Q: The target is the arginine biosynthesis bifunctional protein ArgJ from a Bacillota bacterium, possibly only one domain of it.
Target sequence: MRVKDENFDHFCQALDFVCESLAKLIVRDGEGATKFIEVRVKGAPFPKDARRIARAVANSMLVKTAIAGASPNWGRVMSAVGAAHAKVKPHRVDVYFDNFLVVKGGLGVDAAEEKLGEVLKQDEVKITIDLHQGKDKATFWGCDLTEKYVKINKRYV
Starting binder sequence: SIESALALMRQIVEKAKTGSKEKRRGFFSLMIEIQNEASDYGSDPNQDKIAELLERAEELANQ

Modelled complex:
Amino acid sequence: MRVKDENFDHFCQALDFVCESLAKLIVRDGEGATKFIEVRVKGAPFPKDARRIARAVANSMLVKTAIAGASPNWGRVMSAVGAAHAKVKPHRVDVYFDNFLVVKGGLGVDAAEEKLGEVLKQDEVKITIDLHQGKDKATFWGCDLTEKYVKINKRYV
Amino acid sequence: SIESALALMRQIVEKAKTGSKEKRRGFFSLMIEIQNEASDYGSDPNQDKIAELLERAEELANQ
């Protein structure tokens, strides 16, 4: 089990800031083939639950492919939440794409289809998952370039 | 040390602003690897692996 301390929390906050800063700079490079996914989890019973869910969703190939195709596939998001090995009460979970609610209390809801389509076409998409089980939160970044970034990283190593 | 890691992260942001497109992507890939190591399921973070990844990021910053 992870031992909590303020230095680790400061490190994680800095890491989140760096990831966000780099994602925005890469978007400005104008390649157009890269989509970034910011996954924010809040309302977790413990910090580890927030991190596990955020990581599971950001790393989900099914979520990444749905976002790459501008598809509001909240079912793939919920599936990744369920696979995260975290404390989750599925009937309490709300999911947003950007500011648009797509899951309420574990059930898909009708969404503003036109505005949701506009959000999902952007180079950076935010997914918010509110667990309603506590106060803890985490953010995790993903993108559809994971394999390409591994190759780039190897070149510089 | 944690203080050195935080200083490096500030340096990475500054170097990324003026660096090549490839350098920015390299930094991002390394930061994602660190993110995964810091947030591993049910385990303490792998501090040796995180330190190795930070060293690789520092090398990239100095190229």
The structures are computer models, and each effect on binding is read from a structure prediction model's interface score, so nothing here has been measured. The starting binder is the first reference. Take L6I + A38V. Leu6, on the binder's first helix, only grazes the target's His10, Phe11 and Ala14, while Ala38, on its second helix, rests on the target's Phe8. Does this pair render the binder less effective at binding the target?

A: No, the prediction is about equally effective, so the reference stays as it was. Ile6 settles more fully on the same three target residues, and Val38 still rests on Phe8. Both substitutions trade one nonpolar side chain for another, which probably explains the small effect.

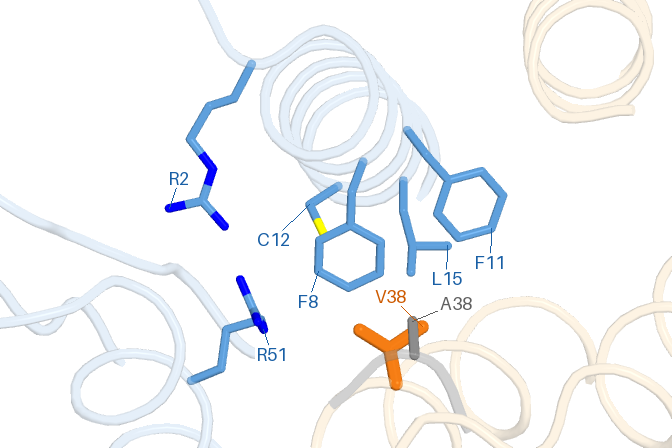
Close-up of A38V, with the old side chain in gray, the new one in orange and target residues, including Phe8, Phe11 and Leu15, in blue. Each close-up shows one of several predicted models, with close polar atoms joined by dashes; the discussion ignores those that don't recur across predictions.

Q: Next is K17E + I34V. The binder's Lys17, near the end of helix 1, lightly touches the target's Leu25. Ile34, on helix 2, sits against Phe11 and Leu15 of the target. Is predicted binding gained or reduced?

A: Neither; it is predicted to be about unchanged, and the reference keeps Lys17 and Ile34. Glu17 makes firmer contact with Leu25, and Val34 still covers Phe11 and Leu15. Valine is only slightly smaller than isoleucine and equally nonpolar, which likely accounts for the steady contacts there.

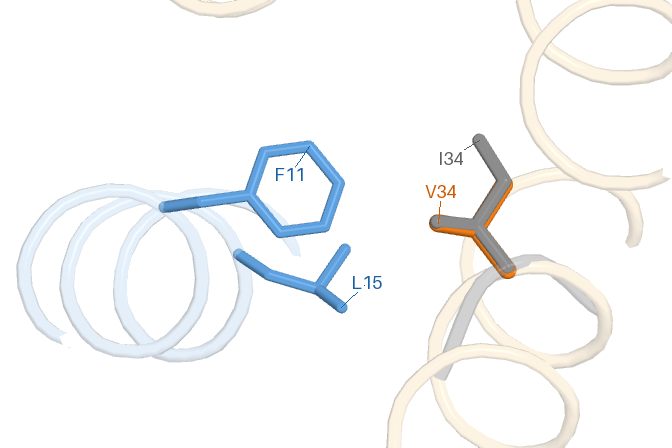
Close-up of I34V beside the target's Phe11 and Leu15.

Q: Now F28E + Y41L + L60F. The binder's Phe28, on helix 2, lies among the target's Cys19, Leu22, Ala23, Ile26, Phe36, Cys143 and Tyr149. Tyr41, in a loop, touches Arg52, and Leu60, on helix 3, touches Tyr156. What is the net effect on predicted binding when the reference is altered this way?

A: A net loss, so none of the three is kept. Glu28 holds on to only Leu22 and Ile26 of the target. Leu41 moves to Phe8, and Phe60 has no steady partner. A likely contributor is the negative charge placed in a largely nonpolar pocket, though the three substitutions came together and their shares can't be separated.

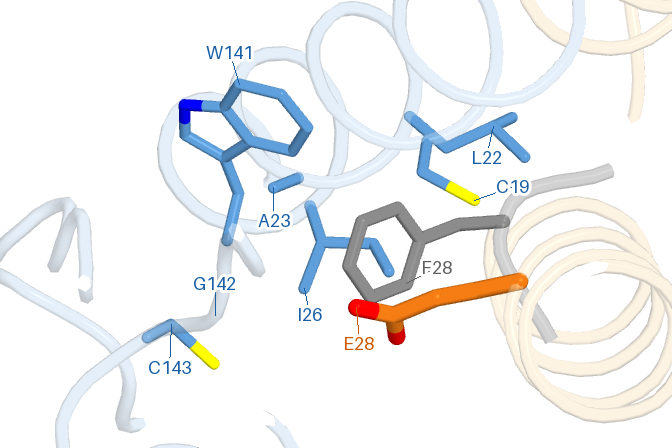
Close-up of F28E near the target's Cys19, Leu22, Ala23, Ile26 and Trp141.

Q: Consider R24K + P45W. The binder's Arg24, on helix 2, contacts the target's Leu25 and forms a salt bridge with Asp29. Pro45, in the loop before helix 3, contacts Phe8. Would the pair make the binder better?

A: Probably, yes; predicted binding improves, and the reference now carries Lys24 and Trp45. Lys24 keeps the salt bridge with the target's Asp29 and also touches Ile26. Trp45 covers Val3 as well as Phe8. The larger, aromatic tryptophan may help by covering more nonpolar surface, but the pair gives no way to divide the credit.

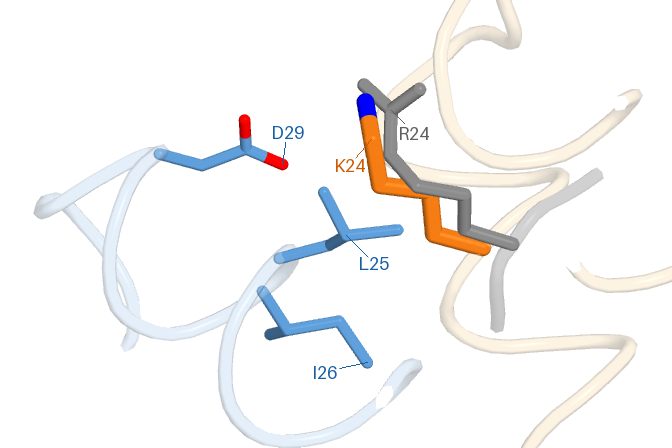
Close-up of R24K with the target's Leu25, Ile26 and Asp29.

Q: On that reference, try R25K + I50F. The binder's Arg25, on helix 2, touches the target's Ile26 and lies near Lys148, which has the same charge. Ile50, on helix 3, touches Phe11. Is the effect on predicted affinity positive, negative or null?

A: Positive, as predicted, and both substitutions are carried forward. Lys25 still touches Ile26, and Phe50 still touches Phe11. Elsewhere, the binder's Asp40 gains a salt bridge with the target's Arg55, while Trp45 loses its contact with Phe8. The direct contacts barely change, so they don't explain the gain.

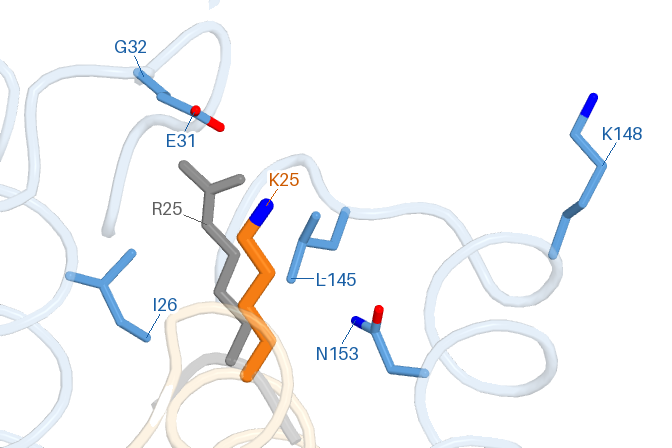
Close-up of R25K near the target's Ile26, Glu31, Lys148 and Asn153.

Q: Next, K21P + F28Y. The binder's Lys21, at the start of helix 2, touches the target's Asp29 and forms a salt bridge with Glu31. Phe28 now contacts Cys19, Leu22, Ile26, Phe36 and Cys143. Does predicted binding rise?

A: No, it falls, and the reference keeps Lys21 and Phe28. Pro21 still touches Asp29 and Glu31 but cannot form the salt bridge. Tyr28 reaches Leu22, Ala23, Ile26, Cys143 and Leu145, giving up Cys19 and Phe36. Tyrosine's polar hydroxyl may suit this mostly nonpolar pocket poorly, though the proline could share the blame.

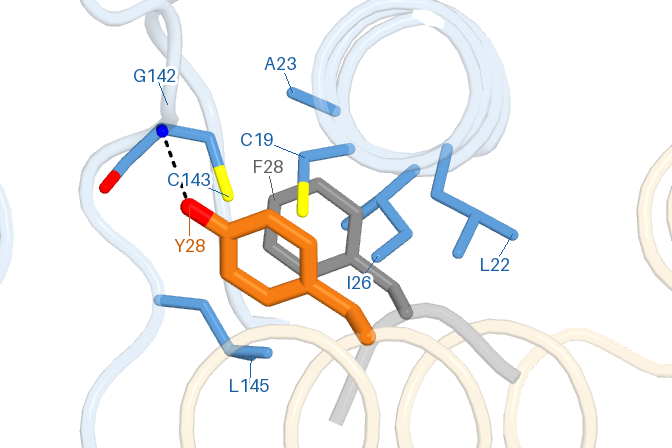
Close-up of F28Y with the target's Cys19, Leu22, Ala23, Ile26 and Leu145.

Q: Then K21E + K24Q + M31Y, all on helix 2. The binder's Lys21 pairs with the target's Glu31, and Lys24 pairs with Asp29 while touching Leu25 and Ile26. Met31 sits on Leu15, Val18 and Cys19. Does this trio render the binder less effective at binding the target?

A: Yes, much less effective by prediction, and the reference is unchanged. The model no longer places the three new side chains reliably, so their contacts can't be read. One plausible factor is that Glu21 brings a negative charge toward the target's acidic Asp29 and Glu31, but the trio leaves each share unknown.

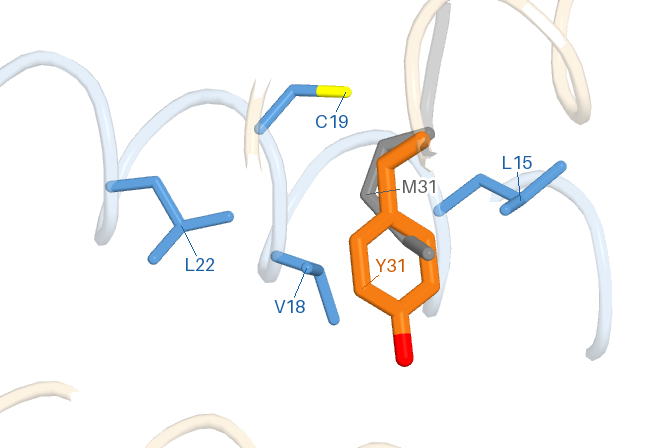
Close-up of M31Y around the target's Leu15, Val18, Cys19 and Leu22.

Q: Now K21A + K25L + A38Y, again all on helix 2. The binder's Lys21 has its salt bridge with the target's Glu31, Lys25 touches Ile26, and Ala38 touches Phe8. Is predicted binding gained or reduced?

A: Gained, and all three enter the reference. Ala21 only skims Asp29 and Lys148, so the Glu31 salt bridge is gone. Leu25 reaches Ile26, Lys148 and Ile152 of the target, and Tyr38 covers Phe8, Phe11 and Cys12. The wider nonpolar and aromatic contact probably outweighs the lost salt bridge, although no single substitution can be credited.

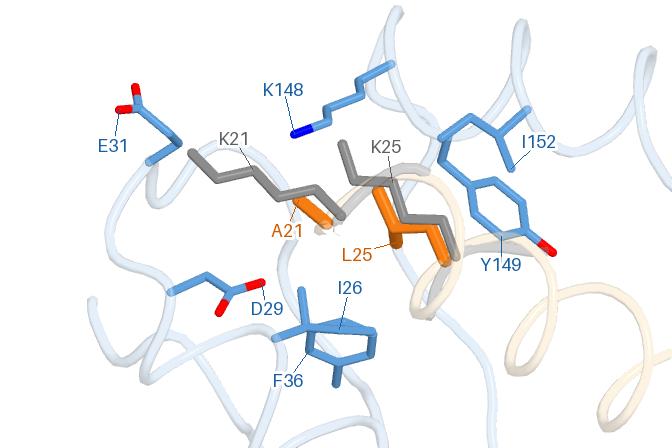
Close-up of K25L and K21A near the target's Ile26, Asp29, Glu31, Lys148 and Ile152.

Q: Against the new reference, take K24V + S39F. The binder's Lys24 pairs with the target's Asp29 and touches Leu25 and Ile26. Ser39, late in helix 2, hydrogen-bonds to Arg51 through its backbone and to Arg55 through its side chain, and it touches Phe140. What is the net effect on predicted binding?

A: A net loss, so Lys24 and Ser39 stay. Val24 keeps only Ile26. Phe39 retains the backbone bond to Arg51 and lies against Arg55 and Phe140, but it has no side-chain hydrogen bond to offer Arg55. That lost polar link may matter, alongside the missing Asp29 salt bridge.

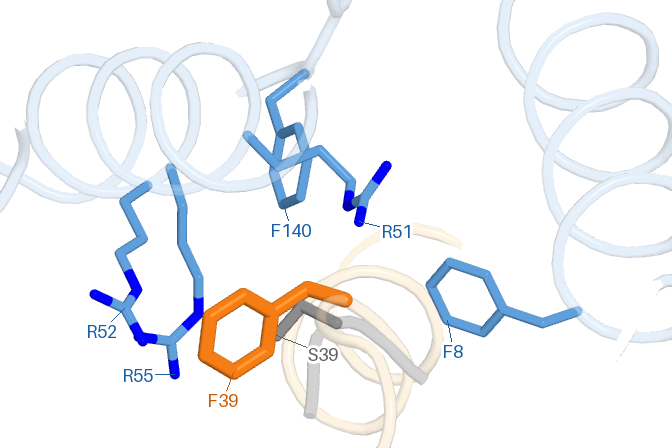
Close-up of S39F with the target's Phe8, Arg51, Arg52, Arg55 and Phe140.

Q: What about L30I + R56Q? The binder's Leu30, on helix 2, touches the target's Val157. Arg56, on helix 3, also touches Val157, and its side chain hydrogen-bonds to the backbone of Tyr156. Would this make the binder better?

A: Probably not; it looks worse in the prediction, and neither substitution is kept. Ile30 shifts from Val157 to Tyr156, while Gln56 only brushes those two target residues and loses the hydrogen bond. Glutamine is shorter than arginine and uncharged, which may be why it holds on less well, but the Leu30 change could also contribute.

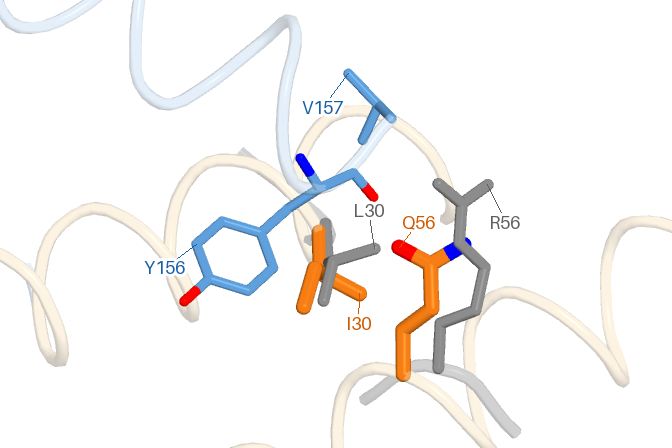
Close-up of R56Q and L30I beside the target's Tyr156 and Val157.

Q: Next is K17T + F28A. The binder's Lys17 lightly touches the target's Leu25. Phe28 now contacts Cys19, Leu22, Phe36, Trp141, Gly142 and Cys143. Is the effect on predicted affinity positive, negative or null?

A: Negative, and strongly so in the prediction; the reference is unchanged. Thr17 touches Leu25 as lightly as lysine did, but Ala28 keeps only Phe36. The small alanine probably leaves much of the pocket unfilled, though the paired design stops short of proving that position 28 alone is responsible.

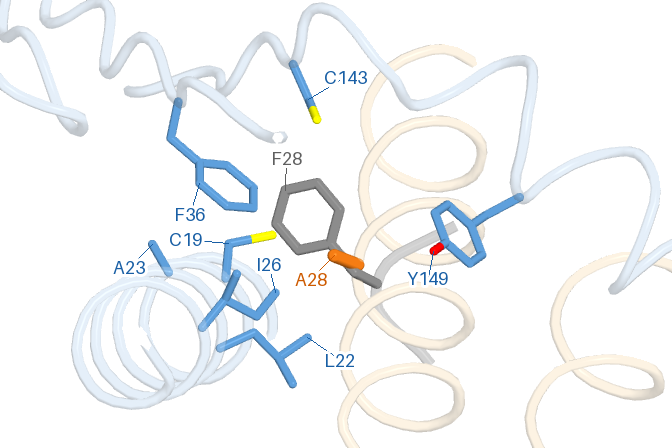
Close-up of F28A with the target's Cys19, Leu22, Ala23, Ile26 and Phe36.

Q: Now L25R + Y38A. The binder's Leu25 lies on the target's Ile26, Lys148 and Ile152, and Tyr38 covers Phe8, Phe11 and Cys12. Does predicted binding rise?

A: No, it falls, and Leu25 and Tyr38 remain in the reference. Arg25 touches Ile26 and Tyr149 and gains a hydrogen bond to Thr34, while Ala38 keeps only Phe8. The small alanine's loss of contact with Phe11 and Cys12 is a likely factor, but the arginine arrived with it.

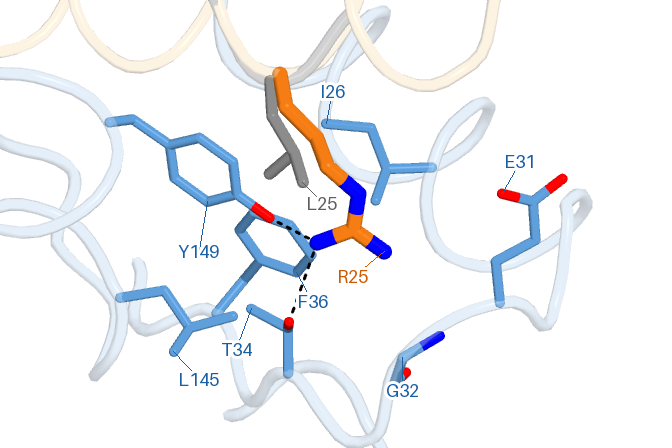
Close-up of L25R near the target's Ile26, Glu31, Thr34, Phe36 and Tyr149.

Q: Take F28Q + S39I. The binder's Phe28 fills the pocket around the target's Cys19, Leu22, Phe36, Trp141, Gly142 and Cys143. Ser39 bonds to Arg51 through its backbone and Arg55 through its side chain, and touches Phe140. Does this pair render the binder less effective at binding the target?

A: Yes, far less effective by prediction, so the reference stands. Gln28 touches only Ile26. Ile39 lies against Arg51, Arg52, Arg55 and Phe140, but both hydrogen bonds are gone. A polar side chain at 28 and a nonpolar one at 39 both seem mismatched to their surroundings, and their effects can't be told apart.

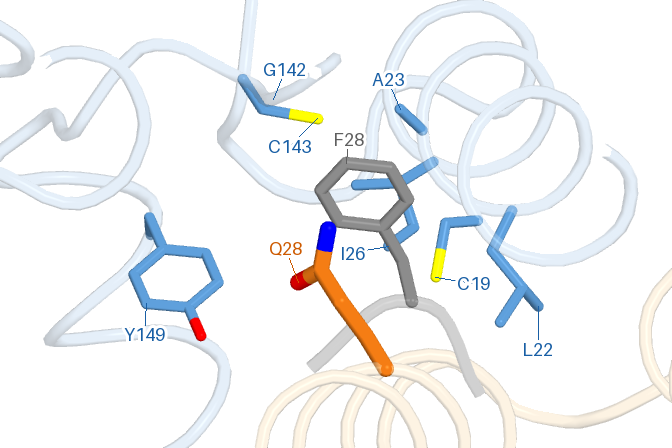
Close-up of F28Q with the target's Cys19, Leu22, Ala23, Ile26 and Tyr149.

Q: Then K24M + S29L + Y38I. The binder's Lys24 pairs with the target's Asp29 and touches Leu25 and Ile26. Ser29, on helix 2, grazes Tyr149, Ile152, Asn153 and Val157. Tyr38 covers Phe8, Phe11 and Cys12. Is predicted binding gained or reduced?

A: Neither; it is predicted to be about unchanged, and the three are not carried forward. Met24 keeps Leu25 and Ile26 but loses the salt bridge. Leu29 sits firmly on Tyr149, Ile152 and Asn153, and Ile38 keeps Phe8 and Phe11. The larger nonpolar side chain at 29 may offset losses elsewhere.

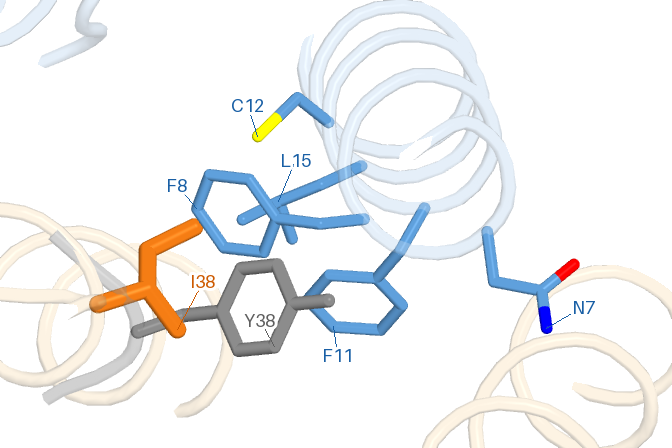
Close-up of Y38I with the target's Asn7, Phe8, Phe11, Cys12 and Leu15.

Q: Consider F27Y + F28Y + Y38F. The binder's Phe27, on helix 2, touches the target's Leu22. Phe28 sits among Cys19, Leu22, Phe36, Trp141, Gly142 and Cys143, and Tyr38 covers Phe8, Phe11 and Cys12. What is the net effect on predicted binding?

A: A large net loss, and the reference is unchanged. Tyr27 still touches Leu22, and Phe38 keeps Phe8 and Phe11 but not Cys12. Tyr28 contacts Leu22, Ala23, Ile26, Cys143 and Tyr149, losing Cys19, Phe36, Trp141 and Gly142. As before, the added hydroxyl at 28 may fit the nonpolar pocket badly, though the three changes are not separable.

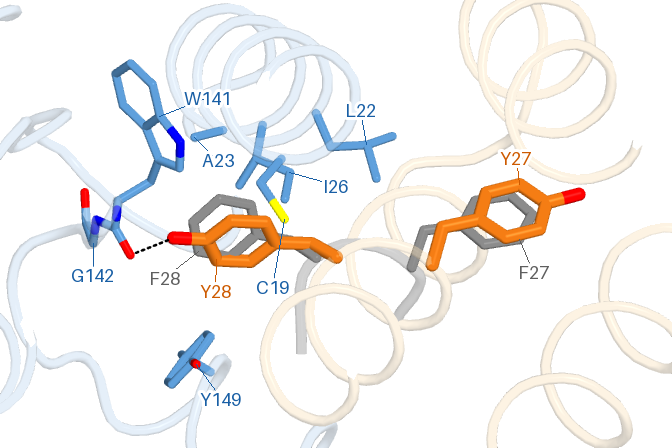
Close-up of F28Y and F27Y around the target's Cys19, Leu22, Ala23, Ile26 and Trp141.

Q: Next, K24R + L25R + Y38V. The binder's Lys24 pairs with the target's Asp29 and touches Leu25 and Ile26. Leu25 rests on Ile26, Lys148 and Ile152, and Tyr38 on Phe8, Phe11 and Cys12. Would this trio make the binder better?

A: Probably not; it looks far worse in the prediction, and none is kept. Arg24 preserves the Asp29 salt bridge. Arg25 gains a salt bridge with Glu31 and a hydrogen bond to Asn153, yet Val38 retains only Phe8. The new polar links apparently don't make up for the nonpolar and aromatic contact given away at 25 and 38.

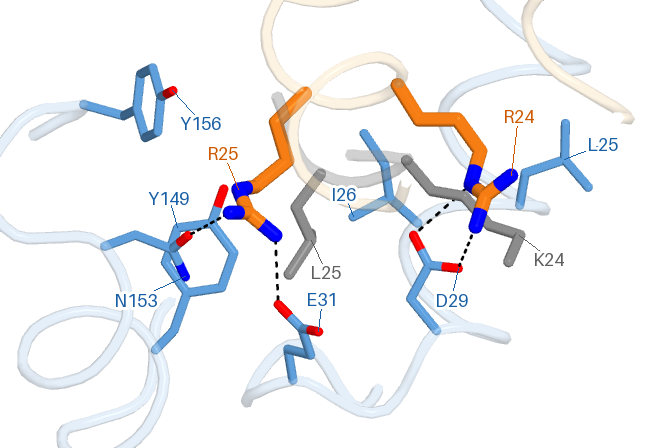
Close-up of L25R and K24R with the target's Leu25, Asp29, Glu31, Tyr149 and Asn153.

Q: Now F28I + S29L + N36R. The binder's Phe28 contacts the target's Cys19, Leu22, Phe36, Trp141, Gly142 and Cys143, while Ser29 grazes the nearby Tyr149, Ile152, Asn153 and Val157. Asn36, also on helix 2, bonds to Arg55 through its backbone and Asn59 through its side chain. Is the effect on predicted affinity positive, negative or null?

A: Negative, and large as predicted, so the reference holds. Ile28 reaches only Leu22, Ala23 and Phe36. Leu29 again sits well on Tyr149, Ile152 and Asn153. Arg36 keeps Asn59 but loses the bond to Arg55 and comes near the like-charged Lys64. Isoleucine, smaller than phenylalanine and not aromatic, probably fills the pocket less well, though Arg36 may add to the loss.

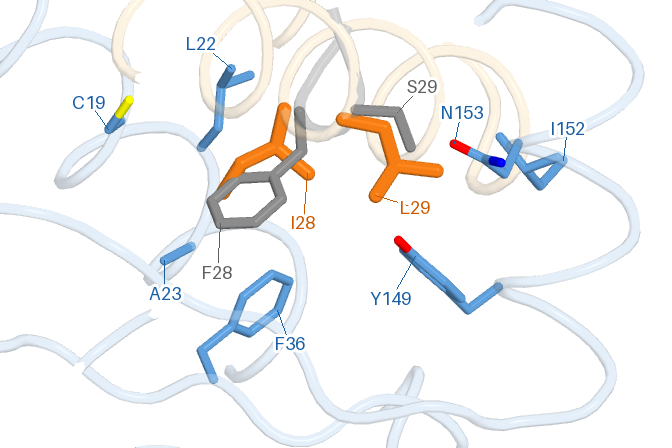
Close-up of F28I and S29L near the target's Cys19, Leu22, Phe36, Tyr149 and Ile152.

Q: Last, Q35K + N36K. The binder's Gln35, on helix 2, touches the target's Leu15, Phe140 and Trp141, and its side chain hydrogen-bonds to Trp141's backbone. Asn36 bonds to Arg55 through its backbone and to Asn59 through its side chain. Does predicted binding rise?

A: No, it falls, and Gln35 and Asn36 stay. Lys35 gains a salt bridge with Asp16 and a hydrogen bond to the backbone of Thr139, but loses Trp141. Lys36 keeps the backbone bond to Arg55 and loses Asn59. Placing a positive lysine against the positive Arg55 may be unfavorable, though Lys35 could equally be at fault.

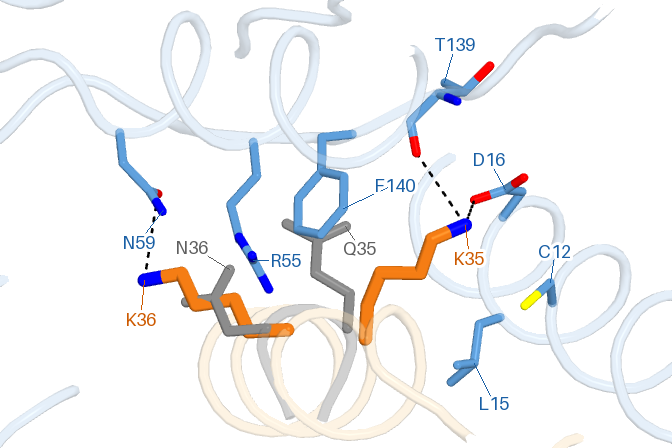
Close-up of Q35K and N36K with the target's Leu15, Asp16, Arg55, Asn59 and Phe140.

Q: Which design is the best overall, and how does it differ from the start?

A: It is the variant that brought in K21A + K25L + A38Y, built on the earlier R24K + P45W and R25K + I50F. Relative to the start it carries K21A, R24K, R25L, A38Y, P45W and I50F, and its predicted binding is far better.
Final binder sequence: SIESALALMRQIVEKAKTGSAEKKLGFFSLMIEIQNEYSDYGSDWNQDKFAELLERAEELANQ

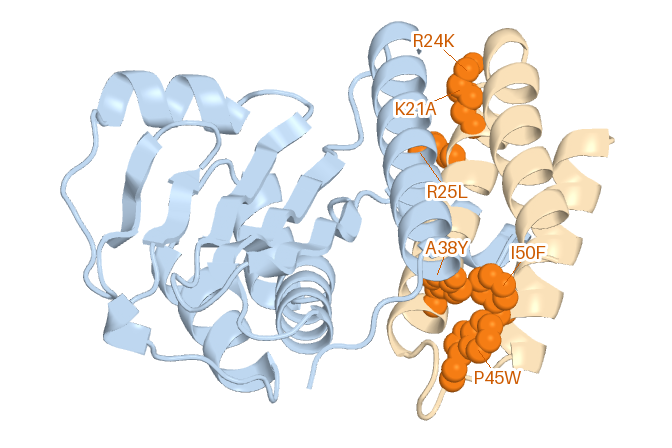
The whole final complex, with the target in pale blue, the binder in pale orange and the side chains that differ from the start as orange spheres.

Q: What, then, does this target want from a binder?

A: The predictions favor a second helix that carries most of the interface, with phenylalanine at 28 filling the pocket lined by the target's Cys19, Leu22, Phe36, Trp141, Gly142 and Cys143. Every variant that replaces it, whether with Glu, Tyr, Ala, Gln or Ile, is predicted to lose, though always alongside other changes. Position 38 calls for a side chain that reaches both Phe8 and Phe11. Tyrosine does so in the best design, isoleucine appears in a variant that holds level, and alanine and valine fall short of Phe11. Leucine at 25 suits Ile26, Lys148 and Ile152, whereas arginine there appears only in losing variants, each with Tyr38 also changed.

Around this core, the predictions favor keeping polar partners: Gln35 for Trp141's backbone, Asn36 for Arg55 and Asn59, Ser39 for Arg51 and Arg55, and Arg56 for Tyr156's backbone. Lys24 pairs with Asp29, but that salt bridge may not be essential, since a variant with methionine there holds level. Position 21 can do without its salt bridge, as alanine belongs to the best design, while glutamate and proline appear only in losing variants. On helix 1, nonpolar side chains such as Leu6, Met9 and Val13 cover Phe11, Val18 and their neighbors, though only position 6 is tested, where isoleucine does about as well.

What to avoid, then, is a polar, charged or undersized side chain in the pocket at 28, a small one at 38, extra positive charge at 36 near Arg55 and Lys64, and a bulky nonpolar residue in place of Ser39. Because nearly all of these lessons come from substitutions made together, each is a lead to test one at a time.